# Side-chain swaps in an antibody Fv against MamB

The target was the magnetosome protein MamB from Magnetospira sp.

Target sequence: MGSSHHHHHHSSGLVPRGSHMNDVLVDAYNIAKDSQHVHGVHYIRGRNVGEDVHLDINIYVDADLKVFESDLVADAIRRKIEAEVDHVRDVHVGVTPVRIAA

Starting Fv, with VH and VL each numbered sequentially: VH: EVQLQQSGPGLVKPSQTLSLTCAISGDSVSSRGSFWNWIRQSPSRGLEWLGRTYYSSSWRNDYAVSVKSRITINPDTSKNQFSLQLNSVTPEDTAVYYCARPPDNDGNKWNPNTLGVWGQGTMVTVSS VL: QAVVTQPASVSGSPGQSITISCTGTSSDIGGNVYISWYQQHPGKAPKLIIYENSKRPSGISYRFSGSKSGNTASLTISGLQAEDEANYYCSSYFDNDSFGGGTKVTVL

Folding the sequences together gives this model.
Amino acid sequence: MGSSHHHHHHSSGLVPRGSHMNDVLVDAYNIAKDSQHVHGVHYIRGRNVGEDVHLDINIYVDADLKVFESDLVADAIRRKIEAEVDHVRDVHVGVTPVRIAA
Amino acid sequence: EVQLQQSGPGLVKPSQTLSLTCAISGDSVSSRGSFWNWIRQSPSRGLEWLGRTYYSSSWRNDYAVSVKSRITINPDTSKNQFSLQLNSVTPEDTAVYYCARPPDNDGNKWNPNTLGVWGQGTMVTVSS
Amino acid sequence: QAVVTQPASVSGSPGQSITISCTGTSSDIGGNVYISWYQQHPGKAPKLIIYENSKRPSGISYRFSGSKSGNTASLTISGLQAEDEANYYCSSYFDNDSFGGGTKVTVL
Repeated sequence: MGSSHHHHHHSSGLVPRGSHMNDVLVDAYNIAKDSQHVHGVHYIRGRNVGEDVHLDINIYVDADLKVFESDLVADAIRRKIEAEVDHVRDVHVGVTPVRIAA
Repeated sequence: EVQLQQSGPGLVKPSQTLSLTCAISGDSVSSRGSFWNWIRQSPSRGLEWLGRTYYSSSWRNDYAVSVKSRITINPDTSKNQFSLQLNSVTPEDTAVYYCARPPDNDGNKWNPNTLGVWGQGTMVTVSS
Repeated sequence: QAVVTQPASVSGSPGQSITISCTGTSSDIGGNVYISWYQQHPGKAPKLIIYENSKRPSGISYRFSGSKSGNTASLTISGLQAEDEANYYCSSYFDNDSFGGGTKVTVL
């Protein structure tokens, strides 16, 4: 019971696990995928902690991006996920550099 | 258990539209976290990802650049299936077409880009 | 365009180990991209046997192992059996990405 009834119109009403996780994972994926300088999502990992999901996302960025630029990208995604995704907590956004073909 | 059952004609004339359907059992086409893919396989080019559809607040599509101008993938929630339409086909579009979905995530990780559940395949020949 | 390459064929005797390579350009396999492996028997759909370079889905035999070093991923089949005779495909996911050309495994 509980927070699975949050304002995601597609949340399961009676199953507290699983339905929150999938909603969090898909919503976070779309935020990361659509973000500036992101060339894809390497992996997403969620862990249930009570009613909340602790989230670990890794994104692909251009290997030529400077360290501070990749940090800004990761921080922007973290803030947007924390602001827009219900039931999420302790969001970590990691980066994986990849060489982009010309 | 999730199963994918394909249907559609095996012969299409050049310049026409190839149209296939993938029926889903054991899951919902609108299920969050399920990404519904089409892949094709030809003897000369091997396996080739074409695109996908999935639900997240709204229906979303990703299409391979090589077919983006000609492809449409649509869900049908009332029939619990999704379709492939490929316009203006040529003999180069002759292939076995597969639908596929990522594997179940029964742990704390999710990998939407692998293909764990596959339909049986449909051989489509484009010929006059 | 294929951005990963595989040998066309590999053969081995029952009980032996064989290894299939998957080599990419620096932009596709370059150390950081996850690789998956699929097995396909004739007339059948592909079946996922390795994901995230080295992980096996439930129901996949321990005889299948994956690894990646530098720009090359490897699938090793130990204790080779007749049922392992099939085509094997590697796939890299980076930007709605590509499959290798496939490797036919023959059991002698």

All structures and outcomes here were computed, so every statement about binding is a prediction and not a measurement.

Round 1. The swap VH Tyr54Phe scored below the starting design and was dropped. In CDR-H2, Tyr54 had rested against the target's helical residue Asn30 and hydrogen-bonded to it. Phenylalanine keeps the ring but lacks the hydroxyl, and the variant could not be placed reliably on the target. This suggested that the ring alone was not enough beside such a polar partner.

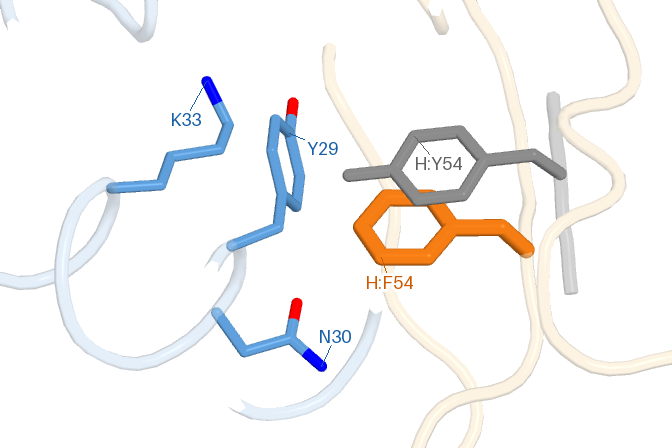
VH Tyr54Phe is shown with target Tyr29, Asn30 and Lys33, with the old side chain in gray, the new one in orange and target residues in blue. Throughout, dashed lines are the polar contacts of just the one model drawn; the text counts only contacts that most of the models share.

Round 2. VL Val33Leu/Phe94Leu scored above the starting design and became the best design so far. In CDR-L1, Val33 had only grazed target Tyr60 and Val98, whereas the longer leucine settled against both. In CDR-L3, Leu94 kept phenylalanine's contacts with target Tyr60 and Ile100 but gave up His39 and Val98. The leucines may have shared this hydrophobic patch more comfortably, although neither swap was tested alone.

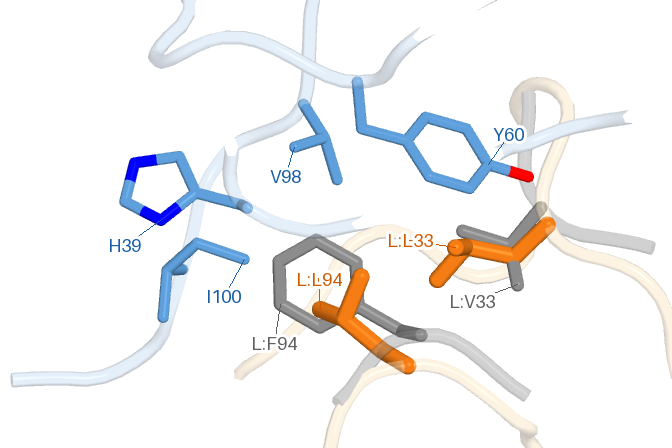
VL Val33Leu/Phe94Leu is shown with target His39, Tyr60, Val98 and Ile100.

Round 3. With VL Leu33Thr/Tyr34Leu, the design scored below the best design so far. Threonine, shorter and more polar than leucine, scarcely reached target Tyr60 and Val98, and VL Leu94 lost its contact with Ile100. Leu34 still lay against target His42, as the tyrosine had. Thinner coverage of the hydrophobic patch was a plausible cause, but a cost from losing the Tyr34 ring could not be excluded.

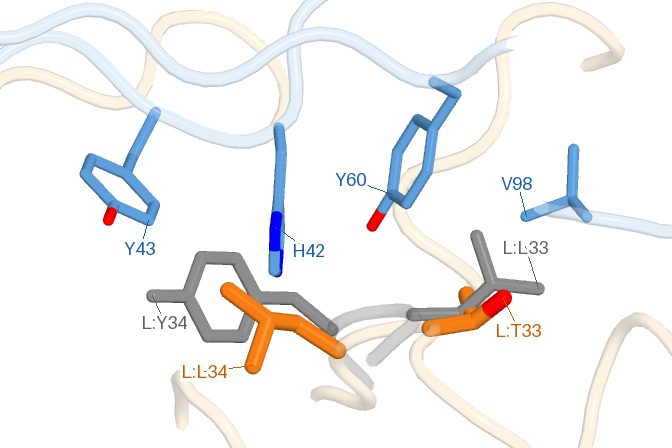
VL Leu33Thr/Tyr34Leu is shown with target His42, Tyr43, Tyr60 and Val98.

Round 4. VH Tyr54Phe/Ser56Gln scored far below the best design so far. Tyr54 had lain against target Val26 and Asn30, hydrogen-bonding to the latter, while Ser56 had hydrogen-bonded to Asp27 and Asn30. No trustworthy arrangement of the new complex emerged. Glutamine can also form hydrogen bonds, but it may have been too long for a site that serine reached. Its share of the loss was uncertain, since Tyr54Phe had already been harmful alone.

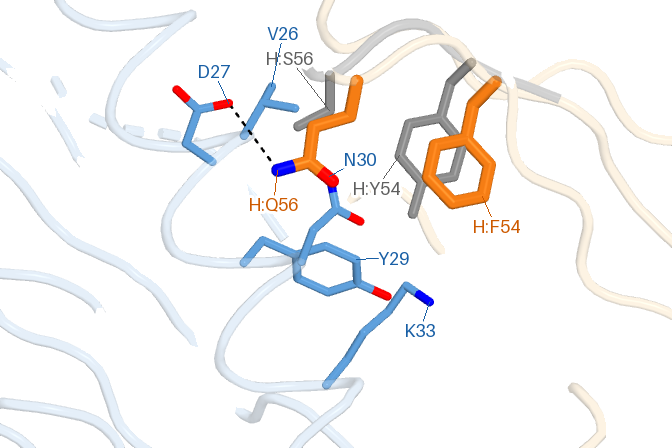
VH Tyr54Phe/Ser56Gln is shown with target Val26, Asp27, Tyr29, Asn30 and Lys33.

Round 5. The CDR-H1 swap VH Gly33Gln scored below the best design so far. Glycine had made a backbone hydrogen bond to target Arg17, and glutamine bonded to Asn22 instead. The Fv moved on the target, bringing VH Asn108 against Met21 and letting VH Asn113 bond to Tyr29. However, VH Phe35 left target Val26, and VH Trp110 lost its backbone pairing with Ile44. Making room for a side chain apparently cost more than the new contacts returned.

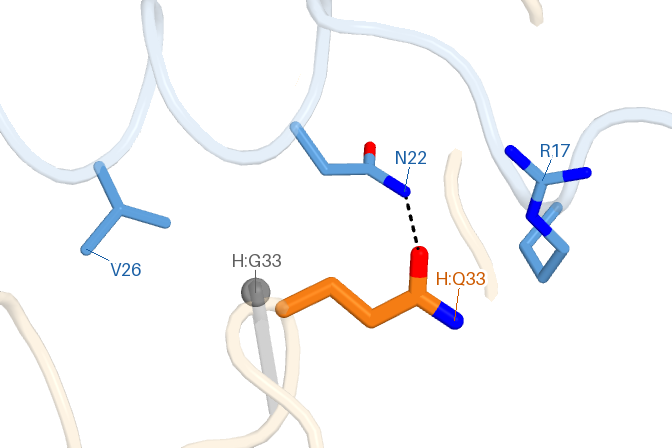
VH Gly33Gln is shown with target Arg17, Asn22 and Val26.

Round 6. VL Asp95His, in CDR-L3, scored above the best design so far and was carried forward. The aspartate had only brushed target His39, and the histidine only brushed Ile100, so direct contacts did not explain the gain. Elsewhere, VH Tyr54 now lay against target Lys33 and hydrogen-bonded to it, and VH Asn113 bonded to Tyr29. The benefit may have been indirect.

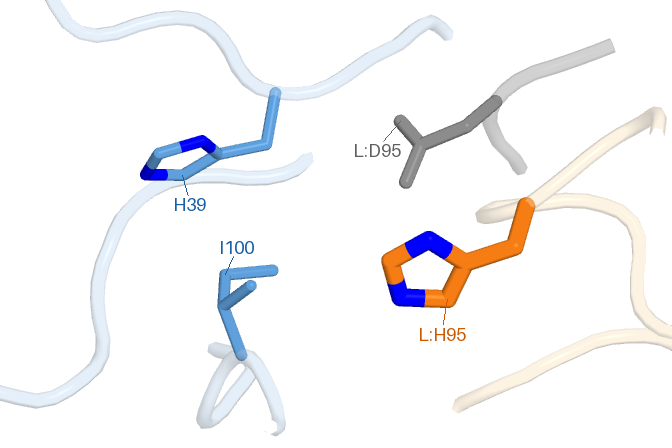
VL Asp95His is shown with target His39 and Ile100.

Round 7. Combining VH Gly33Gln with VL Ile29Leu gave a design that scored below the best design so far. Where glycine had just skimmed target Val26, glutamine pressed against Val26 and Asn22 and hydrogen-bonded to Asn22. Its neighbor VH Arg32 lost its own hold on Asn22, and VH Tyr54 left Val26. Neither residue at VL position 29 engaged the target consistently. As in round 5, glutamine seemed to gain contacts at the expense of other residues, though the VL swap may also have contributed.

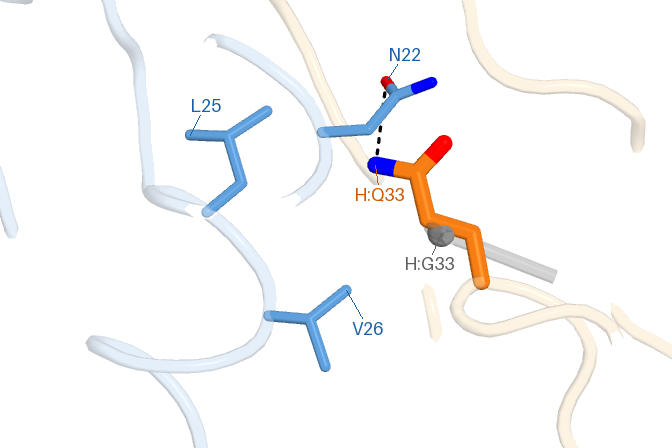
VH Gly33Gln is shown with target Asn22, Leu25 and Val26.

Round 8. VL Asp97Pro scored far above the best design so far and replaced it. Neither residue at this CDR-L3 position made lasting contact with the target, yet the Fv settled into a different position. VL His95 now lay against target Lys33 and hydrogen-bonded to the backbone of Val38, while VH Asn111 bonded to the backbone of Val41. In exchange, VH Tyr54 gave up its hydrogen bond to Lys33, and VH Asn108 its bonding to Gly46. Proline restricts backbone rotation, so it may have held the loop in a shape that presented His95 well. Removing a negative charge could also have helped.

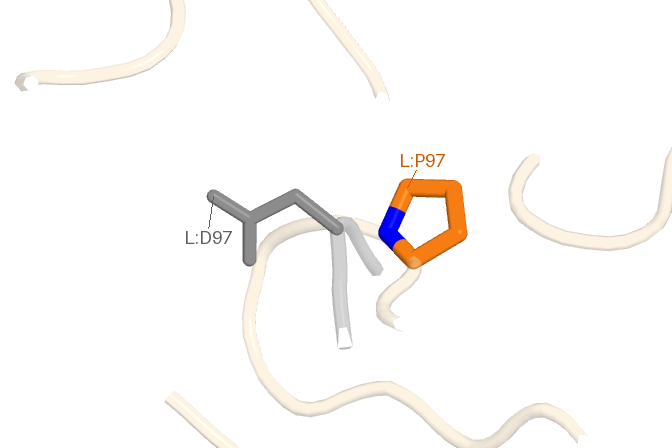
VL Asp97Pro is shown with the old binder laid onto the new pose and no target residue close enough to be drawn.

Round 9. VH Arg60Leu/Asn108Asp scored level with the best design so far and was not kept. In CDR-H3, Asp108 turned asparagine's hydrogen bond to target Arg45 into a salt bridge. In CDR-H2, Leu60 hardly reached target Asn30, which the arginine had lain against. VH Tyr54 also lost packing against Asn30 and Lys33, and VH Arg32 lost its salt bridge to Asp27. The gains and losses may have cancelled.

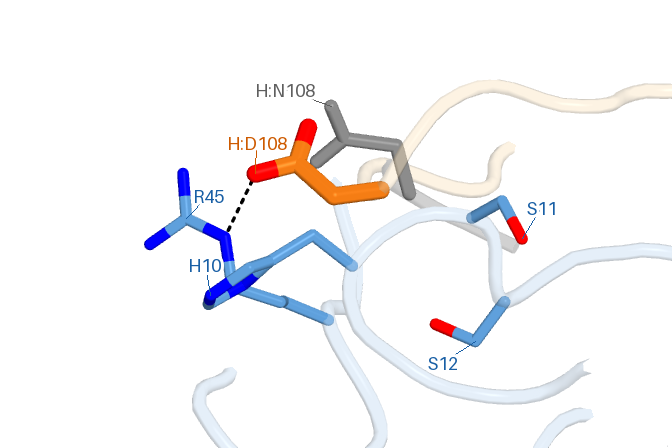
VH Asn108Asp is shown with target Arg45, His10, Ser11 and Ser12.

Round 10. For VH Gly26Asp/Asn108Asp, the outcome was about even with the best design so far, which stayed in place. VH position 26, in CDR-H1, had no persistent target partner before or after. Asp108 again formed a salt bridge with target Arg45, and VH Arg32 again lost its bridge to Asp27. This complementary charge had thus brought no net gain in either combination.

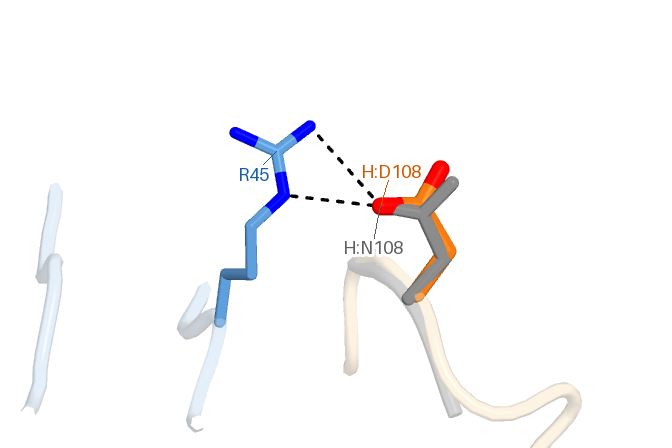
VH Asn108Asp is shown with target Arg45.

Round 11. VH Tyr55Phe scored about the same as the best design so far and was set aside. Both rings made only glancing contact with target Val26, and a new contact between VL Tyr93 and target His42 brought no evident benefit. The same chemical change had been costly next door at Tyr54. The likely difference was that Tyr55 had no hydrogen bond to the target to lose.

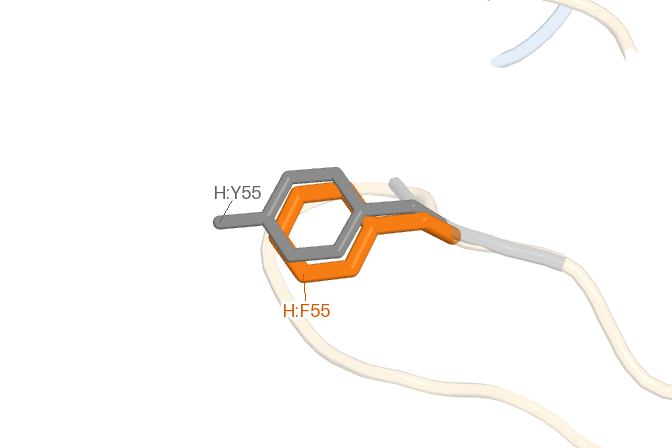
VH Tyr55Phe is shown with no target residue close enough to be drawn.

Round 12. The CDR-H2 swap VH Arg52Leu scored below the best design so far. Arginine had hydrogen-bonded to target Tyr29, but the shorter, nonpolar leucine found no regular partner. As the Fv repositioned, VH Asn108 regained backbone pairing with target Gly46 and VL Leu94 met His39. However, VH Asn111 lost its bonds to the Val41 and His42 backbone, and VL His95 left Lys33. Arg52 therefore seemed to help maintain the arrangement reached in round 8.

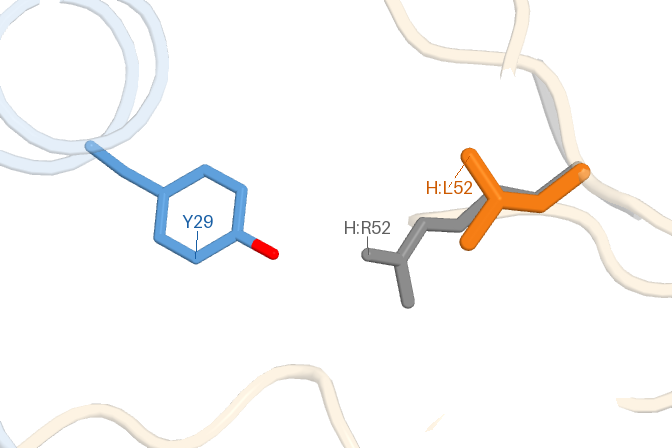
VH Arg52Leu is shown with target Tyr29.

Round 13. VH Asn108Gln scored neither clearly above nor below the best design so far and was not adopted. The longer amide lost the hydrogen bond to target Arg45 and only skirted Ile44 and Arg45. The salt bridge from VH Arg32 to Asp27 and the packing of VH Tyr54 against Lys33 also disappeared. Together with rounds 9 and 10, this suggested that little depended on how position 108 met Arg45.

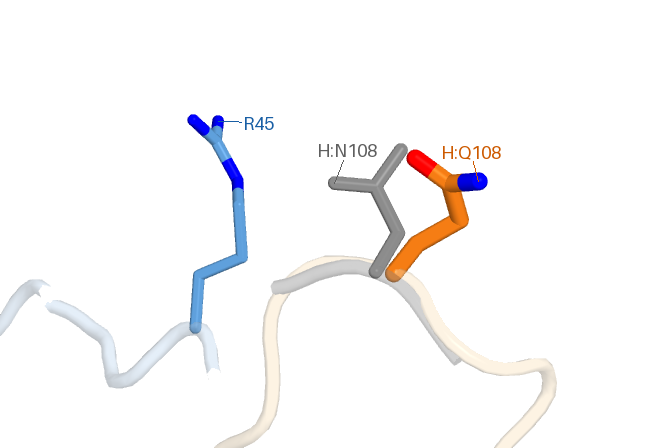
VH Asn108Gln is shown with target Arg45.

Round 14. Restoring the original residue with VL His95Asp gave a design that scored below the best design so far. Histidine had nestled against target Lys33, His39 and Gly40 and hydrogen-bonded to the backbone of Val38 and His39. Aspartate made only faint contact with Tyr29, His39 and Gly40, and formed no salt bridge with Lys33. VH Tyr54 also lost packing against Asn30, and VL Tyr93 its bond to the His42 backbone. A ring able to donate hydrogen bonds appeared to suit this target loop better than a carboxylate.

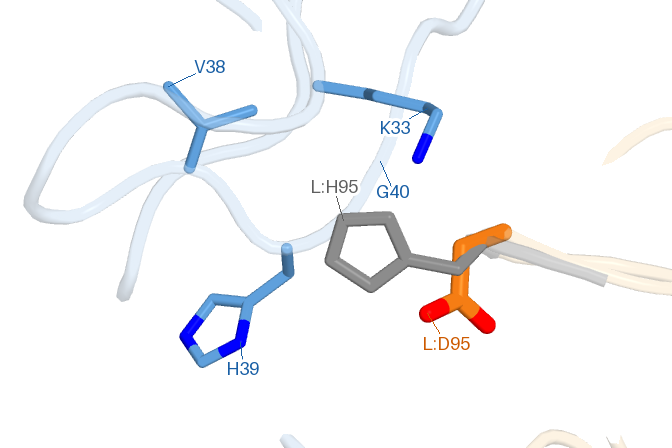
VL His95Asp is shown with target Lys33, Val38, His39 and Gly40.

Round 15. VH Asn111Ala with VL His95Asp scored far below the best design so far. Asp95 again met the target only lightly, and alanine could not replace the hydrogen bonds from Asn111, in CDR-H3, to the Val41 and His42 backbone. The Fv shifted, placing VH Arg52 near the like-charged target Lys33 and drawing VH Lys109 off Tyr43. New bonds from VH Ser56 to Asn30 and VH Arg60 to Asp34 did not compensate. The larger drop than with His95Asp alone suggested that the Asn111 amide mattered too.

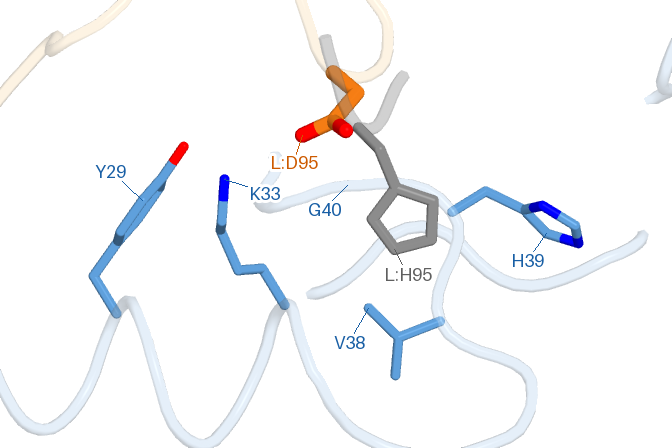
VL His95Asp is shown with target Tyr29, Lys33, Val38, His39 and Gly40.

The best design overall was that of round 8, carrying VL Val33Leu/Phe94Leu/Asp95His/Asp97Pro with VH unchanged. It scored far above the starting design, and its interface was predicted with confidence.

Final sequences: VH: EVQLQQSGPGLVKPSQTLSLTCAISGDSVSSRGSFWNWIRQSPSRGLEWLGRTYYSSSWRNDYAVSVKSRITINPDTSKNQFSLQLNSVTPEDTAVYYCARPPDNDGNKWNPNTLGVWGQGTMVTVSS VL: QAVVTQPASVSGSPGQSITISCTGTSSDIGGNLYISWYQQHPGKAPKLIIYENSKRPSGISYRFSGSKSGNTASLTISGLQAEDEANYYCSSYLHNPSFGGGTKVTVL

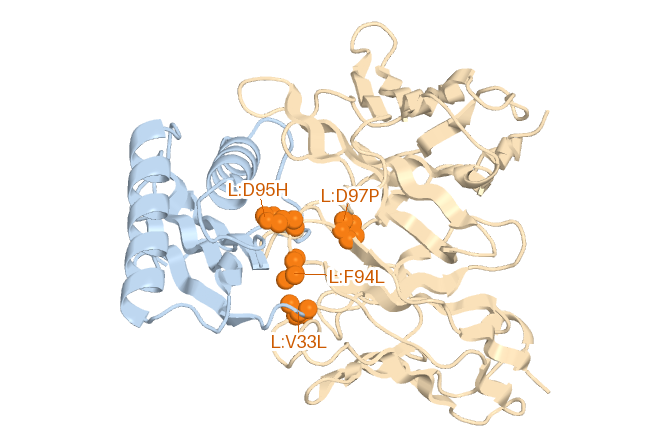
The whole final complex is shown with the target in pale blue, the binder in pale orange and the side chains that differ from the start as orange spheres.

Along the target helix, the predictions favored keeping the hydrogen-bonding residues VH Arg52 at Tyr29 and VH Tyr54 at Asn30, with a small polar VH Ser56 near Asp27. VH Trp110 covered target Leu25, Val26, Tyr29 and Ile44, and VH Phe35 lay against Val26 and Tyr29, although neither was varied. The target backbone from Val38 to His42 was best served by hydrogen-bonding side chains, namely VL His95 and VH Asn111, with VL Pro97 probably helping through loop shape. The hydrophobic patch at target Tyr60 and Val98 favored leucines at VL 33 and 94, taken as a pair.

The predictions argued against removing the Tyr54 hydroxyl, making VH 52 nonpolar, replacing VH Gly33 with a long side chain such as glutamine, or returning aspartate to VL 95 or 97. VH 55 and 108 tolerated the changes tried, and a salt bridge to target Arg45 offered no predicted advantage.